# Minibinder edits against an Arenicella CheX-like protein

The target was a chemotaxis phosphatase CheX-like domain-containing protein from Arenicella.

Target sequence: MKDLQHITTFLDGVSRYFAHVSKDRKSLELGTPYLVRNHEQLGLDLTGAIAISGKTKGFVFFSSSRALLKYLLLSLGESEFSDQYMSDIVGEVANTISGNVRKTLGPEFHISTPKVISGHLDNDSLKPERLSYVLPLKWRGNTAQLIVSLDSIDARE

Starting binder sequence: MDNKSKLKYYMQRLKKIYKRMKKLNVSPFFYKMFDASYSYVRKYFLGGGSSDEKWIAFLNLLLRVHLIEYFLDELEKEEKEEKEKE

Predicted complex (target, then binder):
């Protein structure tokens, strides 16, 4: 059950990021979190991936529709929406969310620099035998999901 | 604990959660999560799936019950703190 406590920290992390960007808490709509086996088809248009190591091992993914990333770039004052800008921002979102989580979980929760993935997530990132939390969300009506895939989720205690 | 005892235990927890949600006049988000919890109760105890599917349903039940209780605890803490400032 200790891994269930981490899910609230991830919810806080994503909520703080979008509250900061939109300067309100109304623009973010959280969906109902759920747990799935990783052989399910996960991932949207672009994903920022953060490797986790230390006390647990795995990945945190911020996966987003292109529409959400466009509105995010607009909110930050950008007027160009190249593939490179989309890739940069999805990676930065994942990095900032994971950093927010690390501030709460402490220094033994090590995070990597972001890697950007297009389309559905592959087996190198989401091992088929592993479980993941999926936190669906909408920001200003546009879809994203936070996917938390850690070795500790399926551990029998 | 056998499955009959587990069912009774989680149904009682969900009943207590529902009463707390009504008392605190919570947002629709809580009711969406509560409805999903009930669906996982049915899937785990009454469904015909494999043992792995039932295990995943049970973990989803635990996740939802934990999250709802966590958010209700946070709301109660906030209300208590507001009253103590008055």
């Amino acid at each position: 059950m200790k891994d269930l406590q981490h899910i609230t920290t991830f919810l806080d992390g994503v909520s703080r990021y979008f509250a900061h960007v939109s300067k309100d808490r109304k623009s973010l709509e959280l969906g109902t979190p759920y747990l799935v086996r990783n052989h399910e088809q996960l991932g949207l248009d672009l994903t920022g991936a953060i490797a986790i190591s230390g006390k647990t091992k795995g990945f945190v993914f911020f996966s987003s529709s292109r529409a959400l990333l466009k509105y995010l770039l607009l909110s930050l004052g950008e007027s160009e929406f190249s593939d490179q800008y989309m890739s940069d921002i999805v990676g930065e979102v994942a990095n900032t969310i994971s950093g927010n989580v690390r501030k709460t979980l402490g220094p033994e929760f090590h995070i990597s620099t972001p890697k950007v993935i297009s389309g559905h997530l592959d087996n190198d990132s989401l091992k088929p035998e592993r479980l993941s939390y999926v936190l669906p969300l909408k920001w200003r009506g546009n879809t994203a999901q936070l996917i938390v895939s850690l070795d500790s989720i399926d551990a029998r205690e | 604990m056998d499955n009959k005892s587990k069912l009774k235990y989680y149904m009682q927890r969900l009943k207590k959660i529902y009463k707390r949600m009504k008392k605190l006049n919570v947002s629709p988000f809580f009711y969406k999560m509560f409805d999903a919890s009930y669906s996982y109760v049915r899937k785990y105890f009454l469904g015909g799936g494999s043992s792995d599917e039932k295990w995943i349903a049970f973990l989803n039940l635990l996740l939802r019950v934990h999250l709802i209780e966590y958010f209700l605890d946070e709301l109660e803490k906030e209300e208590k703190e507001e009253k103590e400032k008055e």

All structures and binding outcomes here were computed, and none was tested by experiment.

## Variant 1

The binder edits K32H/Y70N were predicted to impair binding relative to the starting design, the initial baseline. Y70, on the binder's third helix, had packed against T8 in a target helix, while K32, on the second, only grazed target T32. The variant could not be placed reliably. The short, polar asparagine may have covered T8 poorly, but neither edit was isolated.

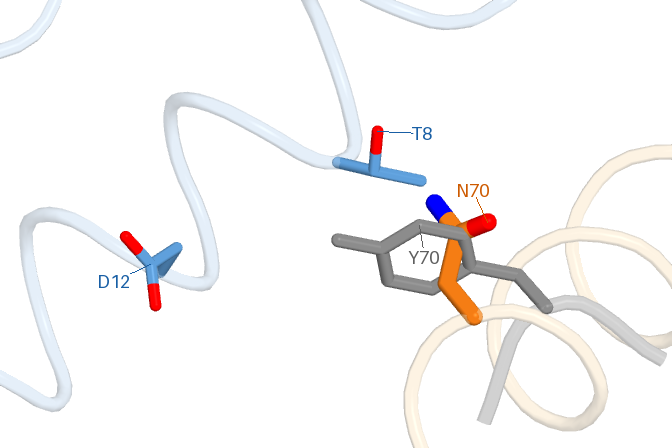
Y70N near target T8 and D12, with the old side chain gray, the new one orange and target residues blue. In every panel, a dashed line is a polar contact in that particular model; the text counts only contacts that most of the models share.

## Variant 2

N60Y/L63M was expected to hurt badly, and it yielded no dependable pose. On the binder's third helix, N60 had packed against target L35 and hydrogen-bonded to its backbone, while L63 nestled among target L4, I7, P33, Y34 and Y133. A bulky tyrosine might not reproduce that bond, and flexible methionine might fit the hydrophobic pocket less well.

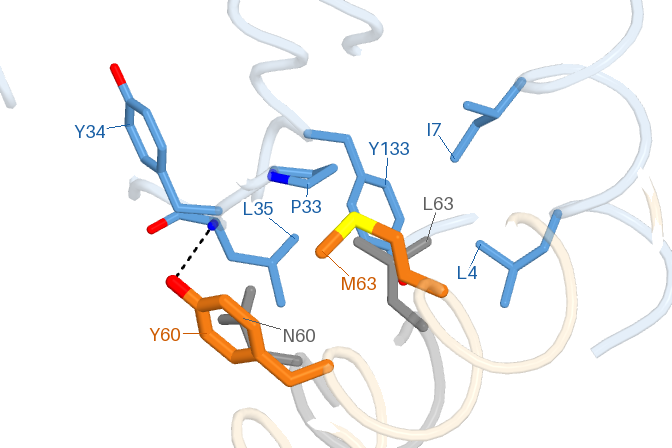
L63M and N60Y beside target L4, I7, P33, Y34, L35 and Y133.

## Variant 3

L62A/Y70H left predicted binding about level, so the baseline stayed. Binder L62 had rested on target M1, whereas alanine only brushed M1 and L4. The histidine kept the packing on target T8 and added a hydrogen bond to D12. Either both changes mattered little or they offset each other.

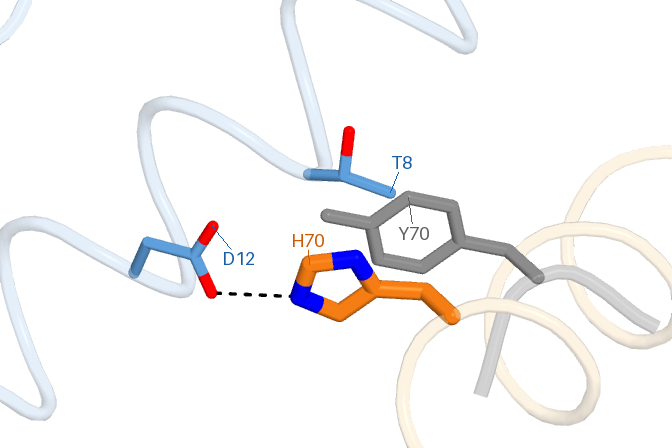
Y70H beside target T8 and D12.

## Variant 4

A36E/D52K/H66G was predicted to impair binding, with no trustworthy pose to inspect. Binder D52 had formed a salt bridge with target R37, which lysine would be expected to repel. Glycine removed the side chain that had packed on target L4, and it also tends to destabilize helices. Binder A36 had made no lasting contact. The cost could not be assigned to one edit.

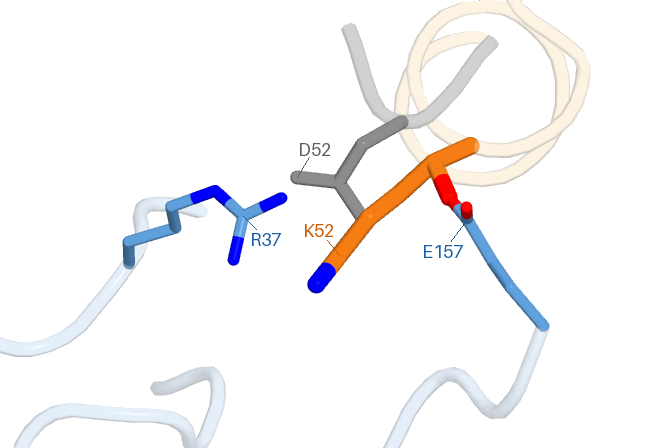
D52K near target R37 and E157.

## Variant 5

M33L/A36L/L63N brought a large predicted impairment, and the binder's position became uncertain. On its second helix, M33 had only skimmed target T32, and A36 had no steady partner. The likeliest cause was L63N, which offered a polar amide to the nonpolar pocket around target L4, P33 and Y133, although the other edits may have contributed.

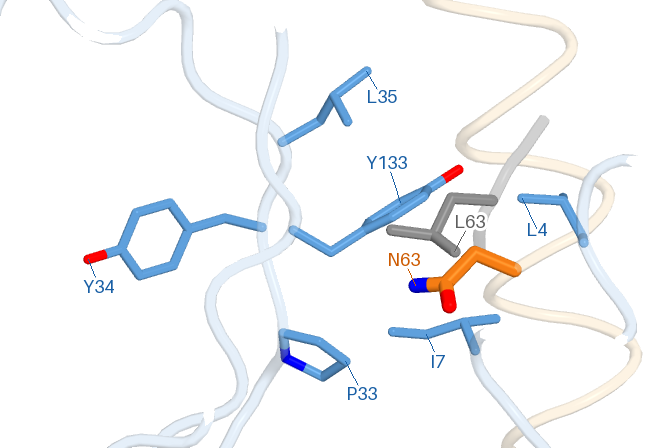
L63N near target L4, I7, P33, Y34, L35 and Y133.

## Variant 6

F29M/L63A/F71H was expected to hurt severely and gave no reliable pose. Binder F29 had lightly touched target L30 and G31, and binder F71 had grazed target L11. Alanine would leave much of the L63 pocket empty. Every replacement of L63 had now accompanied a large predicted loss, suggesting a need for leucine's size and shape, though none was tried alone.

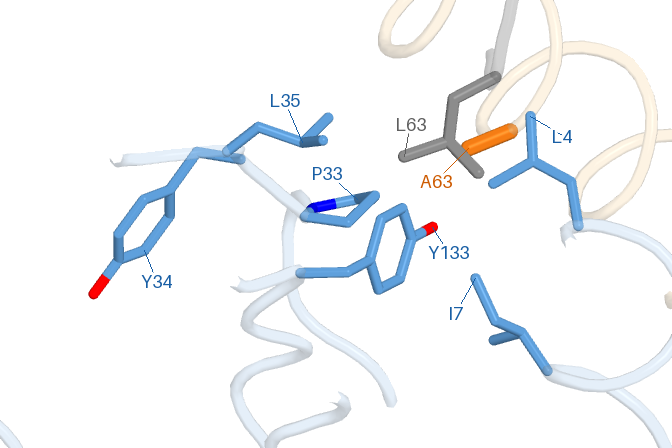
L63A near target L4, I7, P33, Y34, L35 and Y133.

## Variant 7

F29E/R64Q/E74K was predicted to improve binding and became the baseline. Binder Q64 kept the arginine's hydrogen bond to the backbone of target P33 but gave up its packing on T32 and Y34. Neither E29 nor K74 of the binder made steady contact, and its L59 loosened from target L35. With contacts lost rather than gained, the interface did not explain the improvement.

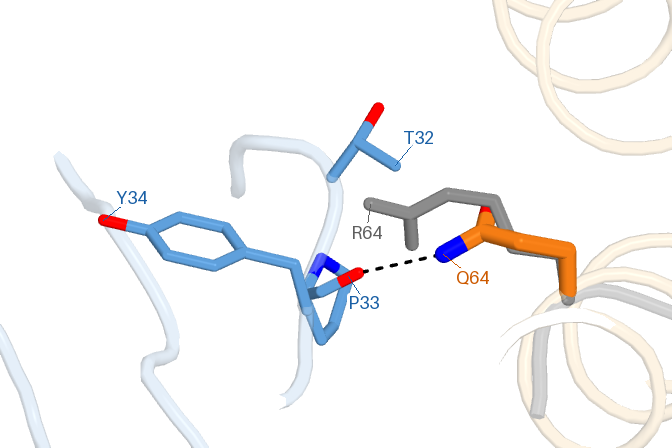
R64Q beside target T32, P33 and Y34.

## Variant 8

I56T/L62F/H66L was expected to hurt. Binder I56 had packed on L131 in a target strand, whereas threonine merely brushed R37. F62 added target Q5 to its contacts with M1 and L4, and L66 moved from L4 to Q5 and T8. Binder L59 also gained target L4, and Y70 reached L11 and D12. The extra packing along the target helix may not have compensated for the more polar residue at 56 or the loss of H66.

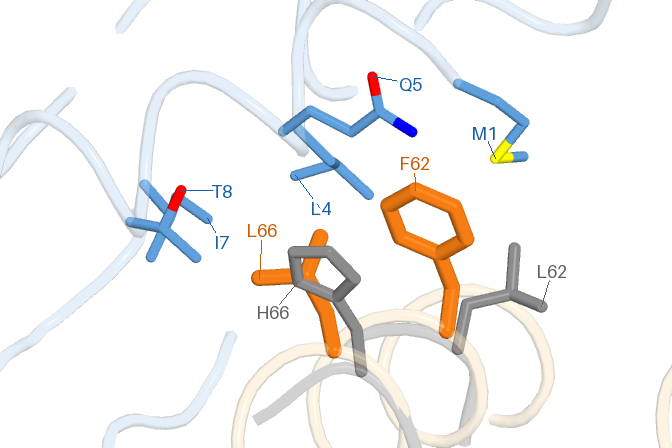
H66L and L62F beside target M1, L4, Q5, I7 and T8.

## Variant 9

Y70H alone made no appreciable difference to predicted binding and was not kept. Histidine packed on target T8 as tyrosine had, this time without a hydrogen bond to D12, and binder L59 regained target L35. Either ring appeared adequate here.

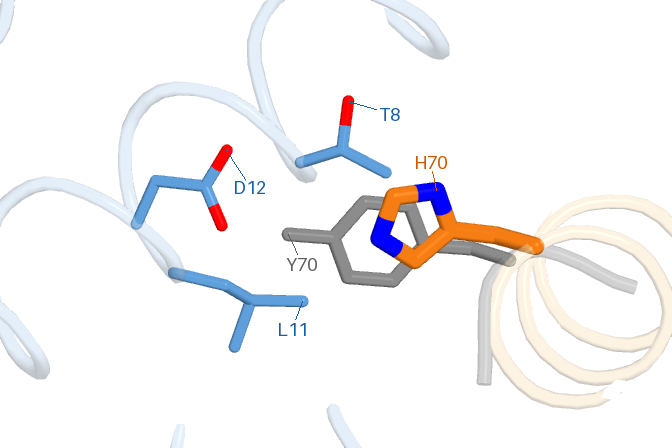
Y70H near target T8, L11 and D12.

## Variant 10

For F58V/L59I, the prediction was impaired binding. Binder position 58 had no steady contact before or after. L59 had lightly touched target L35, L131 and I153, while isoleucine packed on M1, L4 and L35. Binder W55 gained target L131, but H66 lost L4. Both new residues were β-branched, which helices generally disfavor, so the cost may have arisen within the binder.

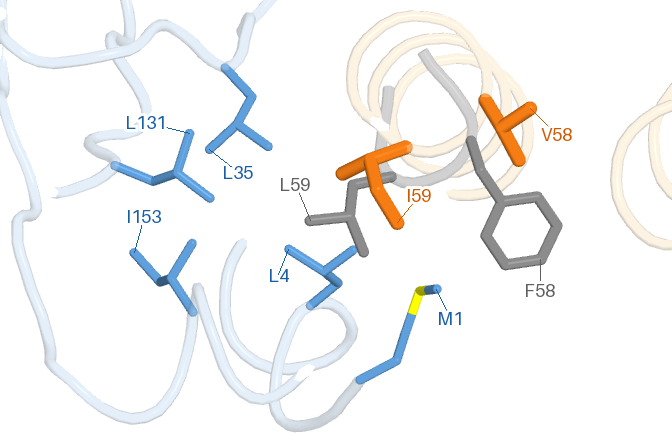
L59I and F58V near target M1, L4, L35, L131 and I153.

## Variant 11

The single edit Q64L was expected to help, and it was carried forward. The binder traded its hydrogen bond to the backbone of target P33 for packing on T32 in the same loop, and its I56 gained contact with target R37. This suggested that nonpolar coverage of the loop was worth more than the bond, perhaps aided by leucine's preference for helices.

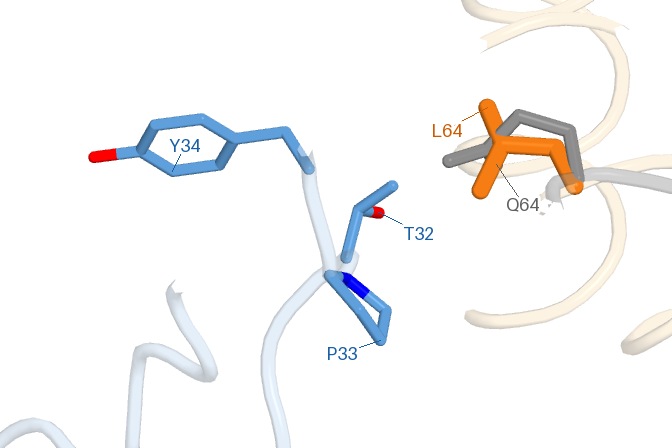
Q64L beside target T32, P33 and Y34.

## Variant 12

L67V/Y70H was predicted to improve binding, giving a new baseline. Binder V67 kept target P33 and added L11. H70 packed on target T8 and D12 and hydrogen-bonded to D12, which also formed a salt bridge with binder K74. Against these gains, binder L63 lost target I7, and binder E29 came close to the like-charged target E29.

Y70H alone had been neutral on an earlier baseline, so the benefit probably involved the valine or the combination. The smaller side chains may have let the binder settle closer to the target helix.

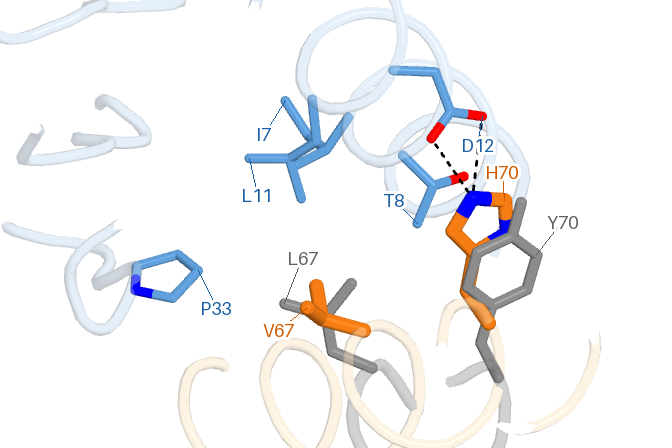
L67V and Y70H beside target I7, T8, L11, D12 and P33.

## Variant 13

I56L/L62D/K85N was expected to hurt. Binder position 56 exchanged target R37 and L131 for L35. D62 grazed target L4 just as leucine had, and position 85, near the binder's end, stayed out of steady contact. Aspartate may have been costly because it put a charge beside a hydrophobic residue and favors helices less than leucine does.

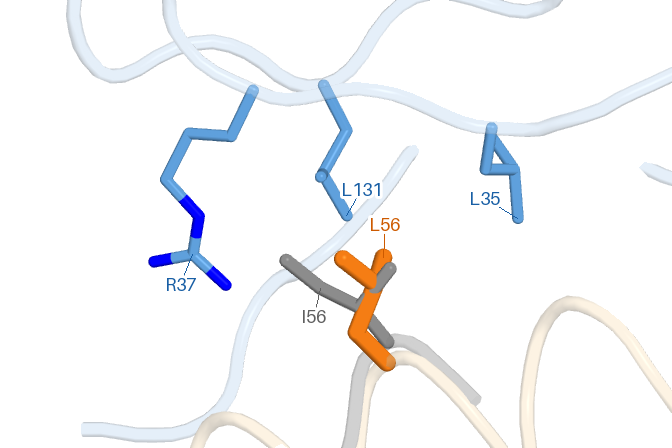
I56L beside target L35, R37 and L131.

## Variant 14

With L46S/F71L, predicted binding held roughly steady, and the baseline was unchanged. Position 46, on the binder's second helix, had no steady target contact in either form. F71 had packed on target L11 and L30, which leucine only brushed, and binder V67 lost L11 too. This packing apparently could be thinned at little cost.

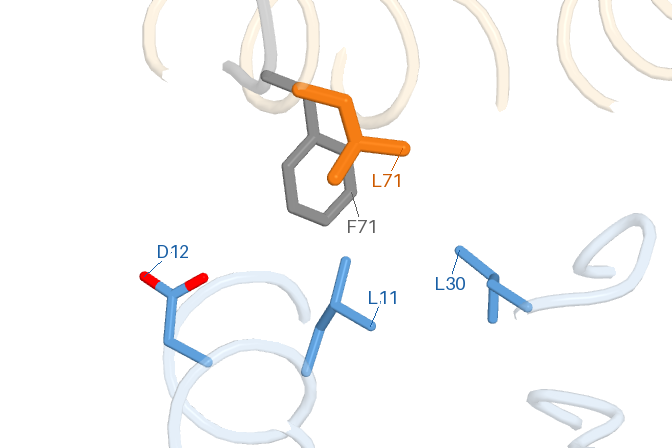
F71L near target L11, D12 and L30.

## Variant 15

I56L alone was expected neither to help nor to hurt and was not adopted. Leucine kept target L131 and swapped R37 for L35. Binder W55 gained L131, while the salt bridge from binder D52 to R37 disappeared. That bridge therefore looked dispensable, and the loss in variant 13 more likely involved L62D or K85N.

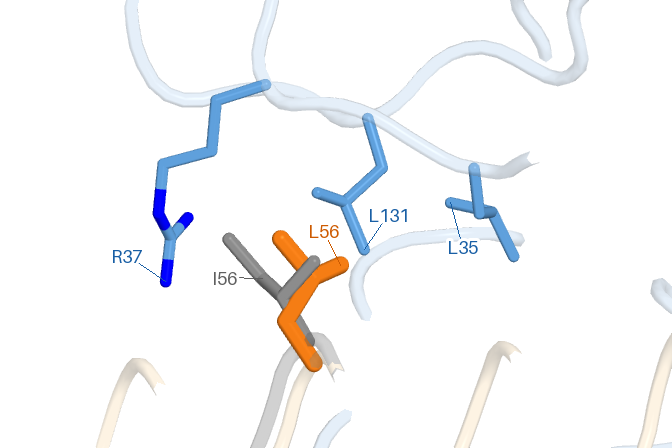
I56L beside target L35, R37 and L131.

## Variant 16

L59M had little predicted effect, leaving the baseline in place. Methionine packed on target L35 as leucine had, and binder W55 picked up target L131. The site seemed to accept either of these helix-friendly hydrophobic side chains.

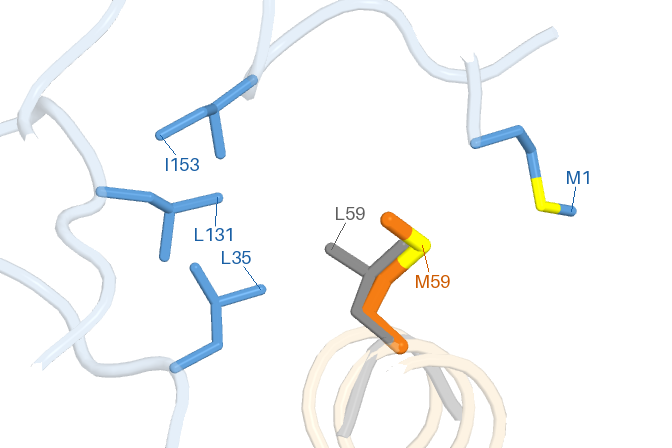
L59M near target M1, L35, L131 and I153.

## Variant 17

K32D/I56L was predicted to bind about as well as the baseline and was not retained. Binder position 32 only grazed target T32 with either charge, and L56 packed on target L35 instead of R37 and L131. The close approach between binder E29 and target E29 vanished without a net benefit.

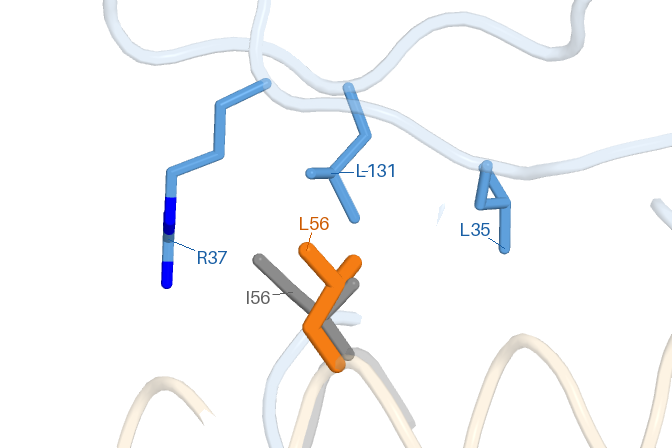
I56L beside target L35, R37 and L131.

## The final design

Variant 12 was the best overall, with a confidently modelled interface and a large predicted improvement over the start. It carried F29E/R64L/L67V/Y70H/E74K.

Final binder sequence: MDNKSKLKYYMQRLKKIYKRMKKLNVSPEFYKMFDASYSYVRKYFLGGGSSDEKWIAFLNLLLLVHVIEHFLDKLEKEEKEEKEKE

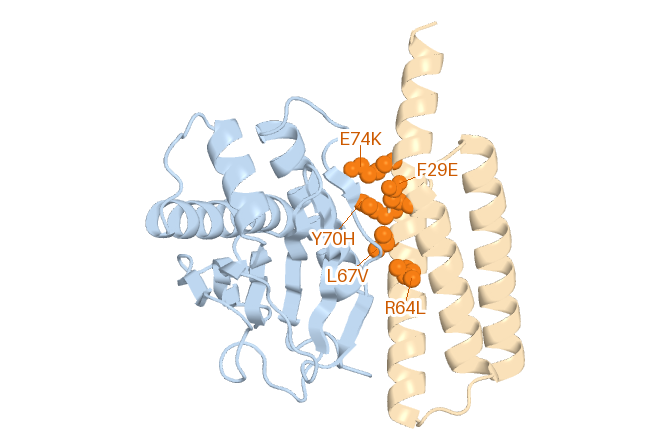
The final complex, with the target pale blue, the binder pale orange and side chains that differ from the start as orange spheres.

## What the predictions favored

The binder's third helix carried most of the interface. The predictions favored keeping L63 against target L4, P33, Y34 and Y133, and N60 bonded to the backbone of target L35. Leucine at binder position 64, covering target T32 and P33, was the only edit shown to help on its own.

Along the target helix, they favored binder V67 against L11 together with H70 against T8 and D12. Binder K74 supplied a positive charge for D12, and H66 covered L4. On the target strands around L35 and L131, hydrophobic side chains suited the binder: isoleucine or leucine at 56, and leucine or methionine at 59. Binder W55 lay against target R156 and hydrogen-bonded to D154.

Above all, the predictions argued against replacing binder L63 or putting tyrosine at 60. Other binder changes to avoid were lysine at 52 facing target R37, threonine at 56, β-branched residues at 58 and 59, aspartate or phenylalanine at 62, glycine or leucine at 66, and asparagine at 70. Each warning came from combined edits, so individual blame remained uncertain.